Mutating a minibinder against a bacterial MarR-type protein

The target is a bacterial HTH marR-type domain-containing protein.

Target sequence: MSAVDGAKIWSLNYRVLLSVISCAEGDICALGLESKELFLLAEIDEHPYPAELAAALSMPKATVTLYLKRLEAAGFVRREIDPSDLRRHRLLLTPPGRQAVAKGLALLSAEFNKRLGRLTAAQQTELKNLLEKIL

Starting binder sequence: SKFKAKDLLAMNGEEFAKLIEEHSADEAFDIFYVLAKGLILRGPGEDREYFERKIAMMENALEKYREKFSAEDQEAIRGFIQAAKDLLASQ

Structure prediction before any mutation:
Amino acid sequence: MSAVDGAKIWSLNYRVLLSVISCAEGDICALGLESKELFLLAEIDEHPYPAELAAALSMPKATVTLYLKRLEAAGFVRREIDPSDLRRHRLLLTPPGRQAVAKGLALLSAEFNKRLGRLTAAQQTELKNLLEKIL
Amino acid sequence: SKFKAKDLLAMNGEEFAKLIEEHSADEAFDIFYVLAKGLILRGPGEDREYFERKIAMMENALEKYREKFSAEDQEAIRGFIQAAKDLLASQ
């Protein structure tokens, strides 16, 4: 089977990610965002249509629609008519939305780097490579 | 965006400044965003001097071409750059 129990690996990964998000939550909230909203904003450049965005985030479409409504009202996201298909709208980050993404990603990265600082540079590189292999 | 972080990260300061000069205000704004986001996602890693050079590259280009941008867009670009600087300082 496996040399290490998958349930243990899953639990460790989950707890590390929860710790990072929890520690950064106050700073992300100060940007006017919930953590899930930050993750949604960060994916818009690559997935500018709500259905594709929902799939990329593994979120129900109705949940994505609700978040997008709030984010539009808050001025982080807008819609434009898709120049390649005038029957569709695509999502765009506003300048404030782009600023929130940059700041939020930097906050999460900084918090995760505290965990990575427990590892040597070689171990960090190995971790990155191993995670890429199991994606 | 028609700009790729990989390509922007490979530029030196002269190439980047020329790119900002040659593009519209909206496109140049997107260039700053794409570079800053790409730099943040790459992180300082083992090459802090490279990271610092890219921050300086963005700061220098903004200073040189600030009149291209509205005050609001200038502030947003400064925010992109500051996010990268904050990440570096957290190391």

Every structure and outcome here is a computed prediction, and no affinity has been measured.

Step 1. In the starting binder, Leu19 has no steady contact with the target, while Phe80, on helix 5, rests against target Arg98 and Gln99. Suppose we mutate Leu19 to Ala and Phe80 to Met. What would happen to binding?

Result: It would likely improve greatly. Ala19 also stays off the interface, but Met80 keeps the old contacts and reaches target Ala102. Binder Tyr33 gains target Asp45, Leu93 and Val101, while binder Glu46 leaves target Ala121. Flexible methionine may let the helices settle closer, though neither mutation can be credited alone. This becomes the working design.

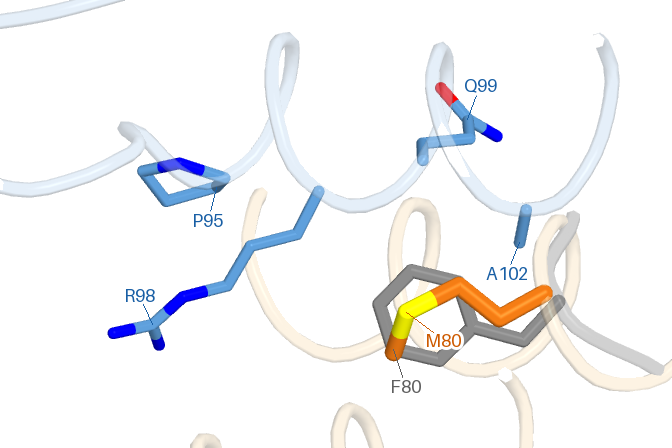
Phe80 to Met near target Pro95, Arg98, Gln99 and Ala102, with the old side chain gray, the new one orange and target residues blue. Only one of the repeated predictions is pictured each time, with dashes for its possible hydrogen bonds; some don't hold up in repeat predictions, and the text doesn't count them.

Step 2. Binder Tyr33, on helix 3, lies against target Asp45, Leu93, Arg98 and Val101, and binder Gly79 grazes target Gln99 and Lys103. Does mutating Tyr33 to Asp and Gly79 to Thr leave binding unchanged?

Result: No, predicted binding drops sharply, and the binder can no longer be placed reliably. Aspartate removes a broad aromatic surface and could repel target Asp45, but the added bulk of threonine may also matter. Both mutations are discarded.

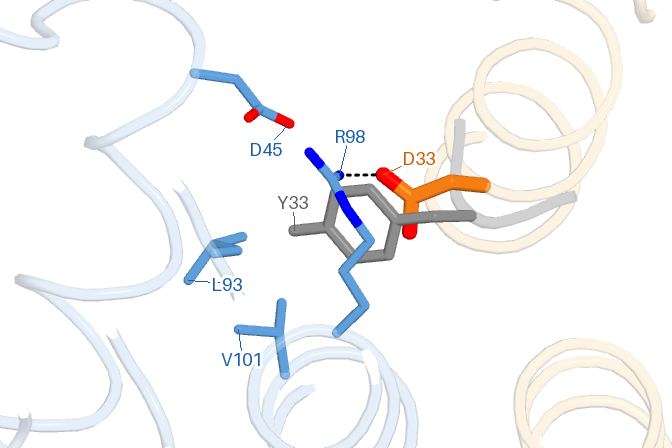
Tyr33 to Asp, with target Asp45, Leu93, Arg98 and Val101.

Step 3. Binder Leu41, on helix 3, touches target Leu105. What is Leu41 to Asp likely to do to binding?

Result: Likely diminish it severely. No trustworthy bound structure emerges. A carboxylate against leucine would probably give up water without finding a polar partner. Leu41 stays.

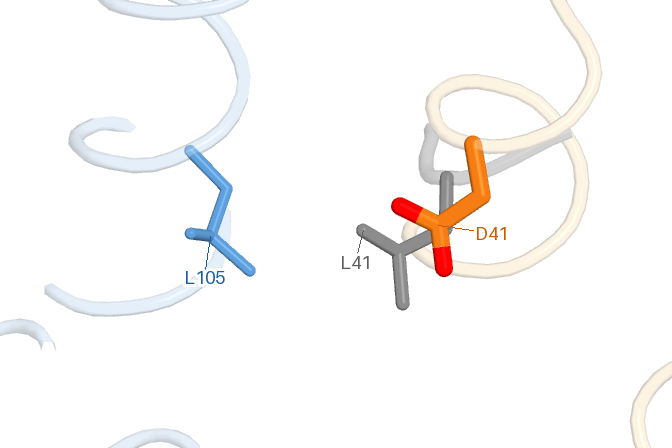
Leu41 to Asp, with target Leu105.

Step 4. Binder Lys37, also on helix 3, forms a salt bridge with target Asp45, hydrogen-bonds to the backbone of Ala42 and leans on Leu105. Should Lys37 to Phe be considered a gain-of-binding variant?

Result: No, it is predicted to lose a great deal of binding. The ring meets target Val101 and Leu105, but both polar interactions vanish, and binder Tyr33 loses target Asp45. Hydrophobic contact apparently cannot replace the charged amine, so lysine is kept.

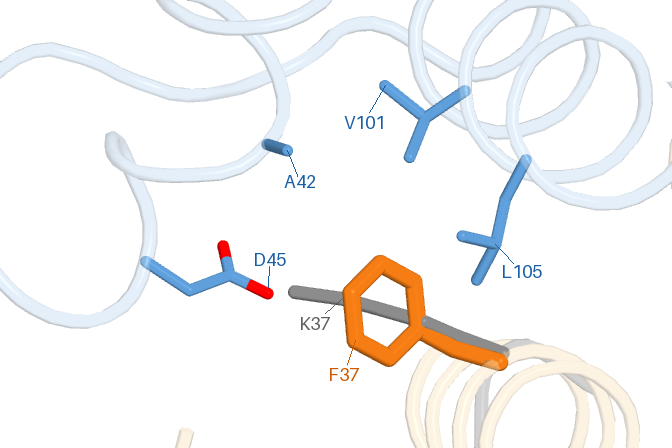
Lys37 to Phe, with target Ala42, Asp45, Val101 and Leu105.

Step 5. Binder Phe29, on helix 3, sits against target Pro95 and Arg98. In the computational model, does Phe29 to Tyr tighten or loosen the complex?

Result: It loosens the modelled complex considerably. Tyrosine keeps both contacts and even hydrogen-bonds to the backbone of target Pro95. However, binder Tyr33 loses target Asp45, binder Ala76 moves from target Pro95 to Gln99, and binder Ala83 loses target Ala102. Making room for the hydroxyl may shift the whole binder. The mutation is dropped.

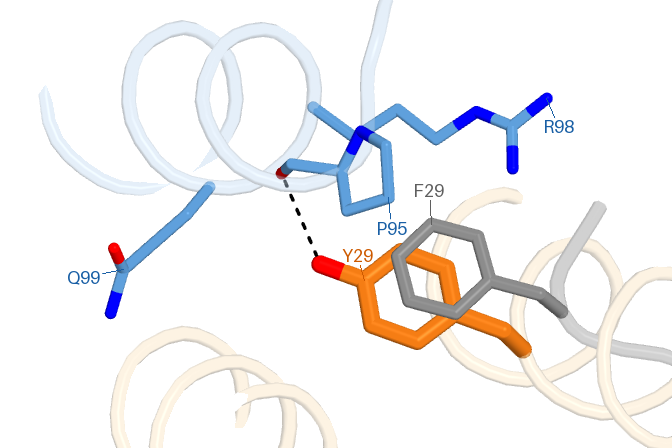
Phe29 to Tyr, with target Pro95, Arg98 and Gln99.

Step 6. Binder Lys37 still engages target Ala42, Asp45 and Leu105. Suppose Lys37 to Tyr were introduced. What would happen to binding?

Result: It would probably weaken greatly. Like phenylalanine, tyrosine lies against target Val101 and Leu105, and binder Tyr33 again loses target Asp45. The hydroxyl restores neither polar interaction, which again points to the amine. Lys37 remains.

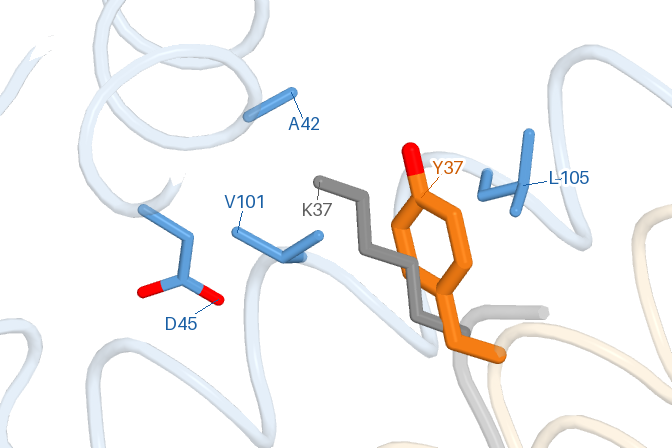
Lys37 to Tyr, with target Ala42, Asp45, Val101 and Leu105.

Step 7. Binder Ser90, on helix 5 near the chain's end, only brushes target Ala110 and Asn113. Does Ser90 to Leu leave binding unchanged?

Result: Yes, predicted binding is about the same. Leucine makes firmer contact with target Ala110, but a small patch at the rim probably adds little. The working design keeps serine.

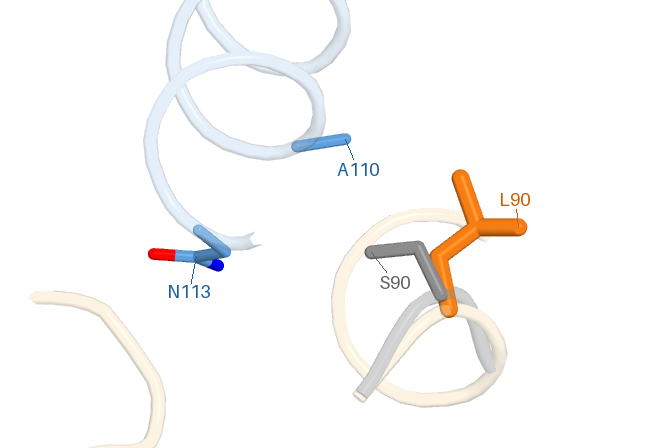
Ser90 to Leu, with target Ala110 and Asn113.

Step 8. Binder Asp73, on helix 5, just reaches target Pro95. What is Asp73 to Glu likely to do to binding?

Result: Likely enhance it. Glu73 now rests on target Pro95, and binder Glu72 gains target Pro96. The charge is the same, so the benefit plausibly comes from the longer reach, perhaps helped by glutamate's greater preference for helices. Glu73 joins the working design.

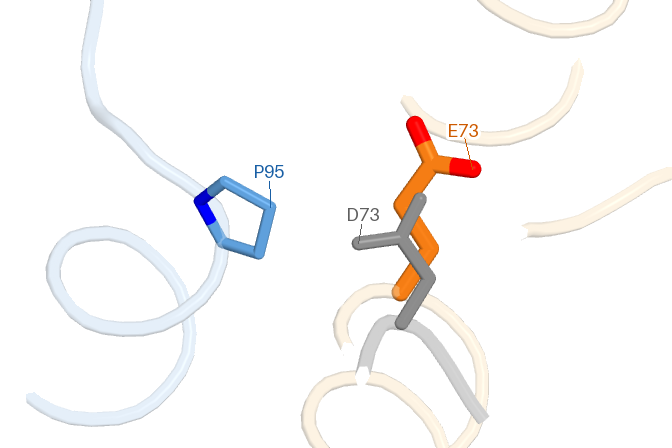
Asp73 to Glu, with target Pro95.

Step 9. Binder Ala83, on helix 5, fits against target Ala102 and Lys103. Should Ala83 to Tyr be considered a gain-of-binding variant?

Result: No, the predicted loss is large. Tyrosine touches the same residues, and contacts appear elsewhere, including a hydrogen bond from binder Glu46 to target Thr125. But binder Glu72 and Glu73 come away from the target's prolines, suggesting that the ring levers helix 5 out of position. Alanine is retained.

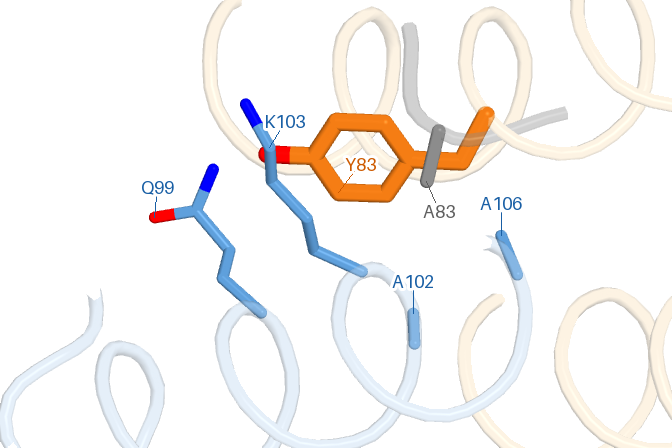
Ala83 to Tyr, with target Gln99, Ala102, Lys103 and Ala106.

Step 10. Binder Glu72, on helix 5, lies against target Pro95 and Pro96. In the model, does Glu72 to Phe tighten or loosen the complex?

Result: It loosens the predicted complex substantially. Phenylalanine keeps both prolines, while binder Glu73 loses target Pro95 and binder Met80 picks up target Gln99. The ring may displace its neighbor, but these small shifts do not fully explain so large a loss. Glu72 stays.

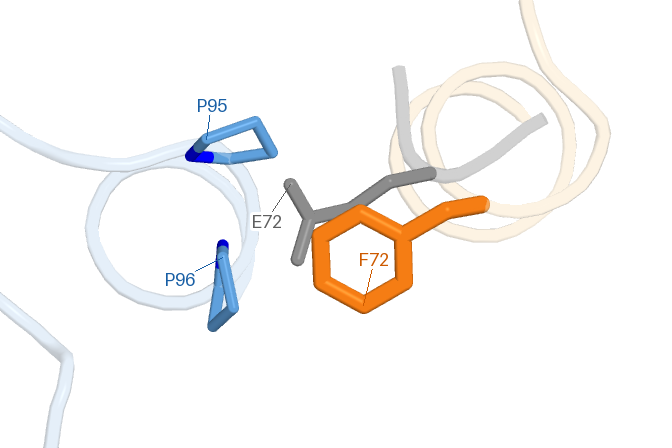
Glu72 to Phe, with target Pro95 and Pro96.

Step 11. Binder Lys37 contacts target Ala42, Asp45 and Leu105, and one turn along, Ile40 covers target Ala102, Leu105 and Ala106. Suppose we mutate Lys37 to His and Ile40 to Ser. What would happen to binding?

Result: It would probably fall steeply, and the model finds no dependable docking position. Histidine is shorter than lysine and mostly uncharged, while serine offers little to a hydrophobic patch. Either could be responsible, and neither is kept.

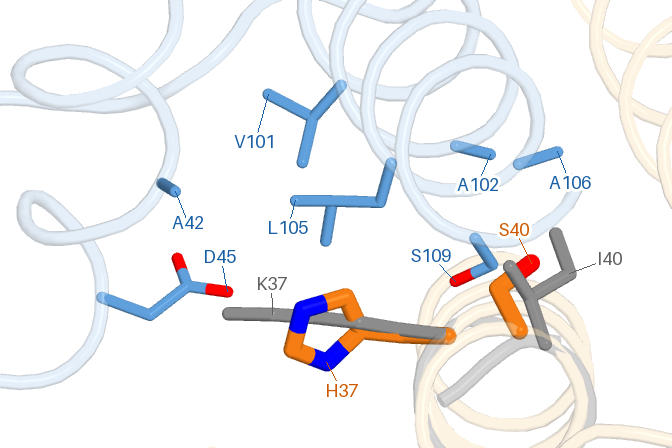
Lys37 to His and Ile40 to Ser, with target Ala42, Asp45, Val101, Ala102, Leu105, Ala106 and Ser109.

Step 12. Binder Phe29 still rests on target Pro95 and Arg98. Does Phe29 to Leu leave binding unchanged?

Result: No, predicted binding goes up. Leucine holds both contacts, and binder Ser1 now nestles against target Asp45. Taken with the tyrosine variant, this suggests a tight spot that prefers a smaller nonpolar side chain. Leu29 enters the working design.

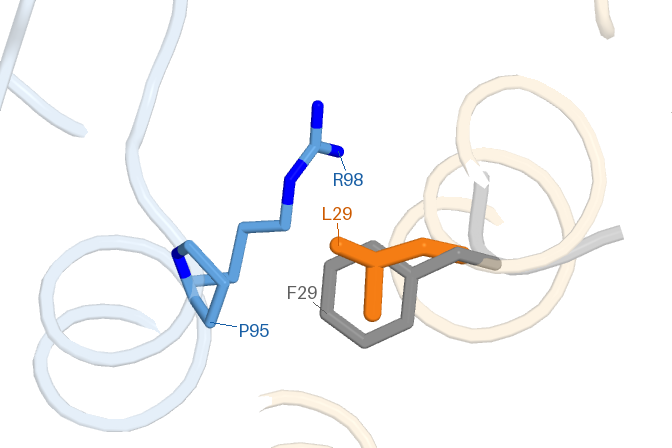
Phe29 to Leu, with target Pro95 and Arg98.

Step 13. Binder Ser1 touches target Asp45, and their backbones share a hydrogen bond. What is Ser1 to Gly likely to do to binding?

Result: Likely next to nothing. Glycine loses the packing but keeps the hydrogen bond, which needs no side chain. Ser1 is left in place.

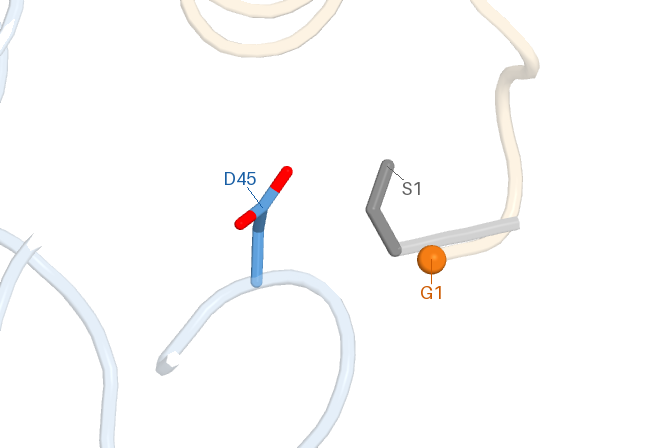
Ser1 to Gly, with target Asp45.

Step 14. On binder helix 5, Glu73 contacts target Pro95, and Leu87 contacts target Ser109 and Ala110. Should the pair Glu73 to Leu and Leu87 to Trp be considered a gain-of-binding variant?

Result: No, it is predicted to lose binding. Trp87 trades target Ala110 for Ala106 and hydrogen-bonds to Ser109, while binder Pro44 and Gln91 gain target Asn113. At the other end, Leu73 hardly reaches target Pro95, and binder Glu72 loses target Pro96. The weaker hold on the prolines may outweigh the gains, but the mutations' effects cannot be separated. Both are set aside.

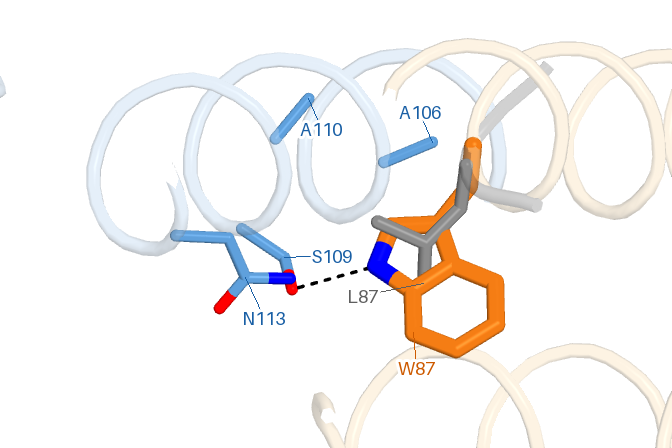
Leu87 to Trp, with target Ala106, Ser109, Ala110 and Asn113.

Step 15. Binder Val34, on helix 3, skims target Asp45. In the model, does Val34 to Ile tighten or loosen the complex?

Result: Neither, as the modelled binding is essentially unchanged. Isoleucine presses on target Asp45, but extra hydrocarbon probably gains little beside a charged residue. Valine stays.

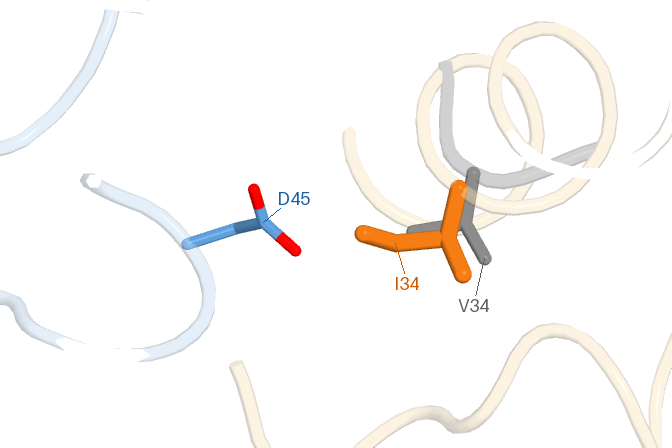
Val34 to Ile, with target Asp45.

Step 16. Binder Glu73 remains against target Pro95. Suppose Glu73 to Tyr were introduced. What would happen to binding?

Result: Probably little change at all. Tyrosine also rests on target Pro95, although binder Glu72 loses target Pro96. Reaching the proline seems to matter more here than carrying a charge. Glu73 is kept.

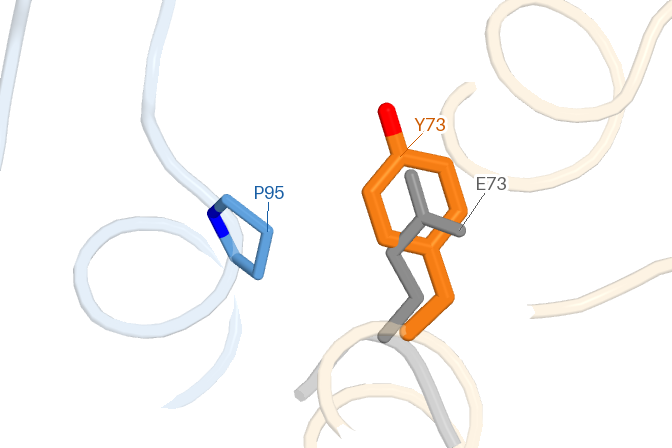
Glu73 to Tyr, with target Pro95.

The best design is the working design from step 12, carrying Leu19 to Ala, Phe29 to Leu, Asp73 to Glu and Phe80 to Met. It has a confidently modelled interface and is predicted to bind far better than the starting binder.

Final binder sequence: SKFKAKDLLAMNGEEFAKAIEEHSADEALDIFYVLAKGLILRGPGEDREYFERKIAMMENALEKYREKFSAEEQEAIRGMIQAAKDLLASQ

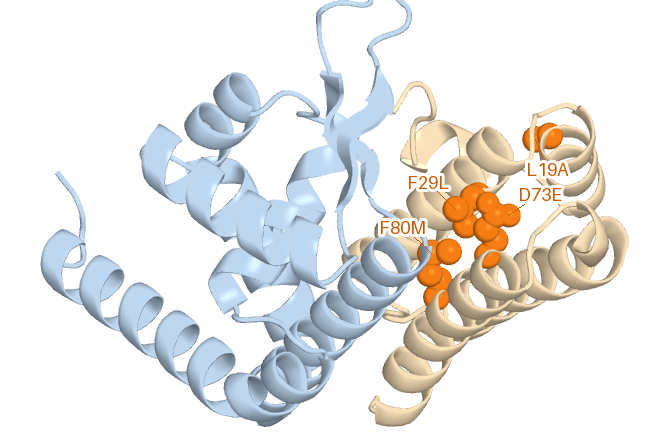
The final complex, with the target pale blue, the binder pale orange and side chains that differ from the start as orange spheres.

The predictions favor a binder that lays helices 3 and 5 along the target helix containing Pro95 to Ala110, with a polar anchor at target Ala42 and Asp45. On binder helix 3, they favor lysine at 37 for that anchor, a compact nonpolar residue at 29 and leucine at 41. The best design also keeps binder Asp30 salt-bridged to target Arg98, a pairing never mutated. On helix 5, they favor glutamate at 72, a side chain at 73 that reaches target Pro95, and a small residue at 83. Binder Tyr33, Ile40, Met80 and Leu87 supply further packing, though these positions were only changed alongside others.

The predictions argue against aromatic rings at binder positions 29, 37, 72 and 83, and against aspartate facing target Leu105. The substitutions tried at binder positions 1, 34 and 90 make little difference. An added contact or hydrogen bond appears to be worth little if it disturbs the fit of the two helices.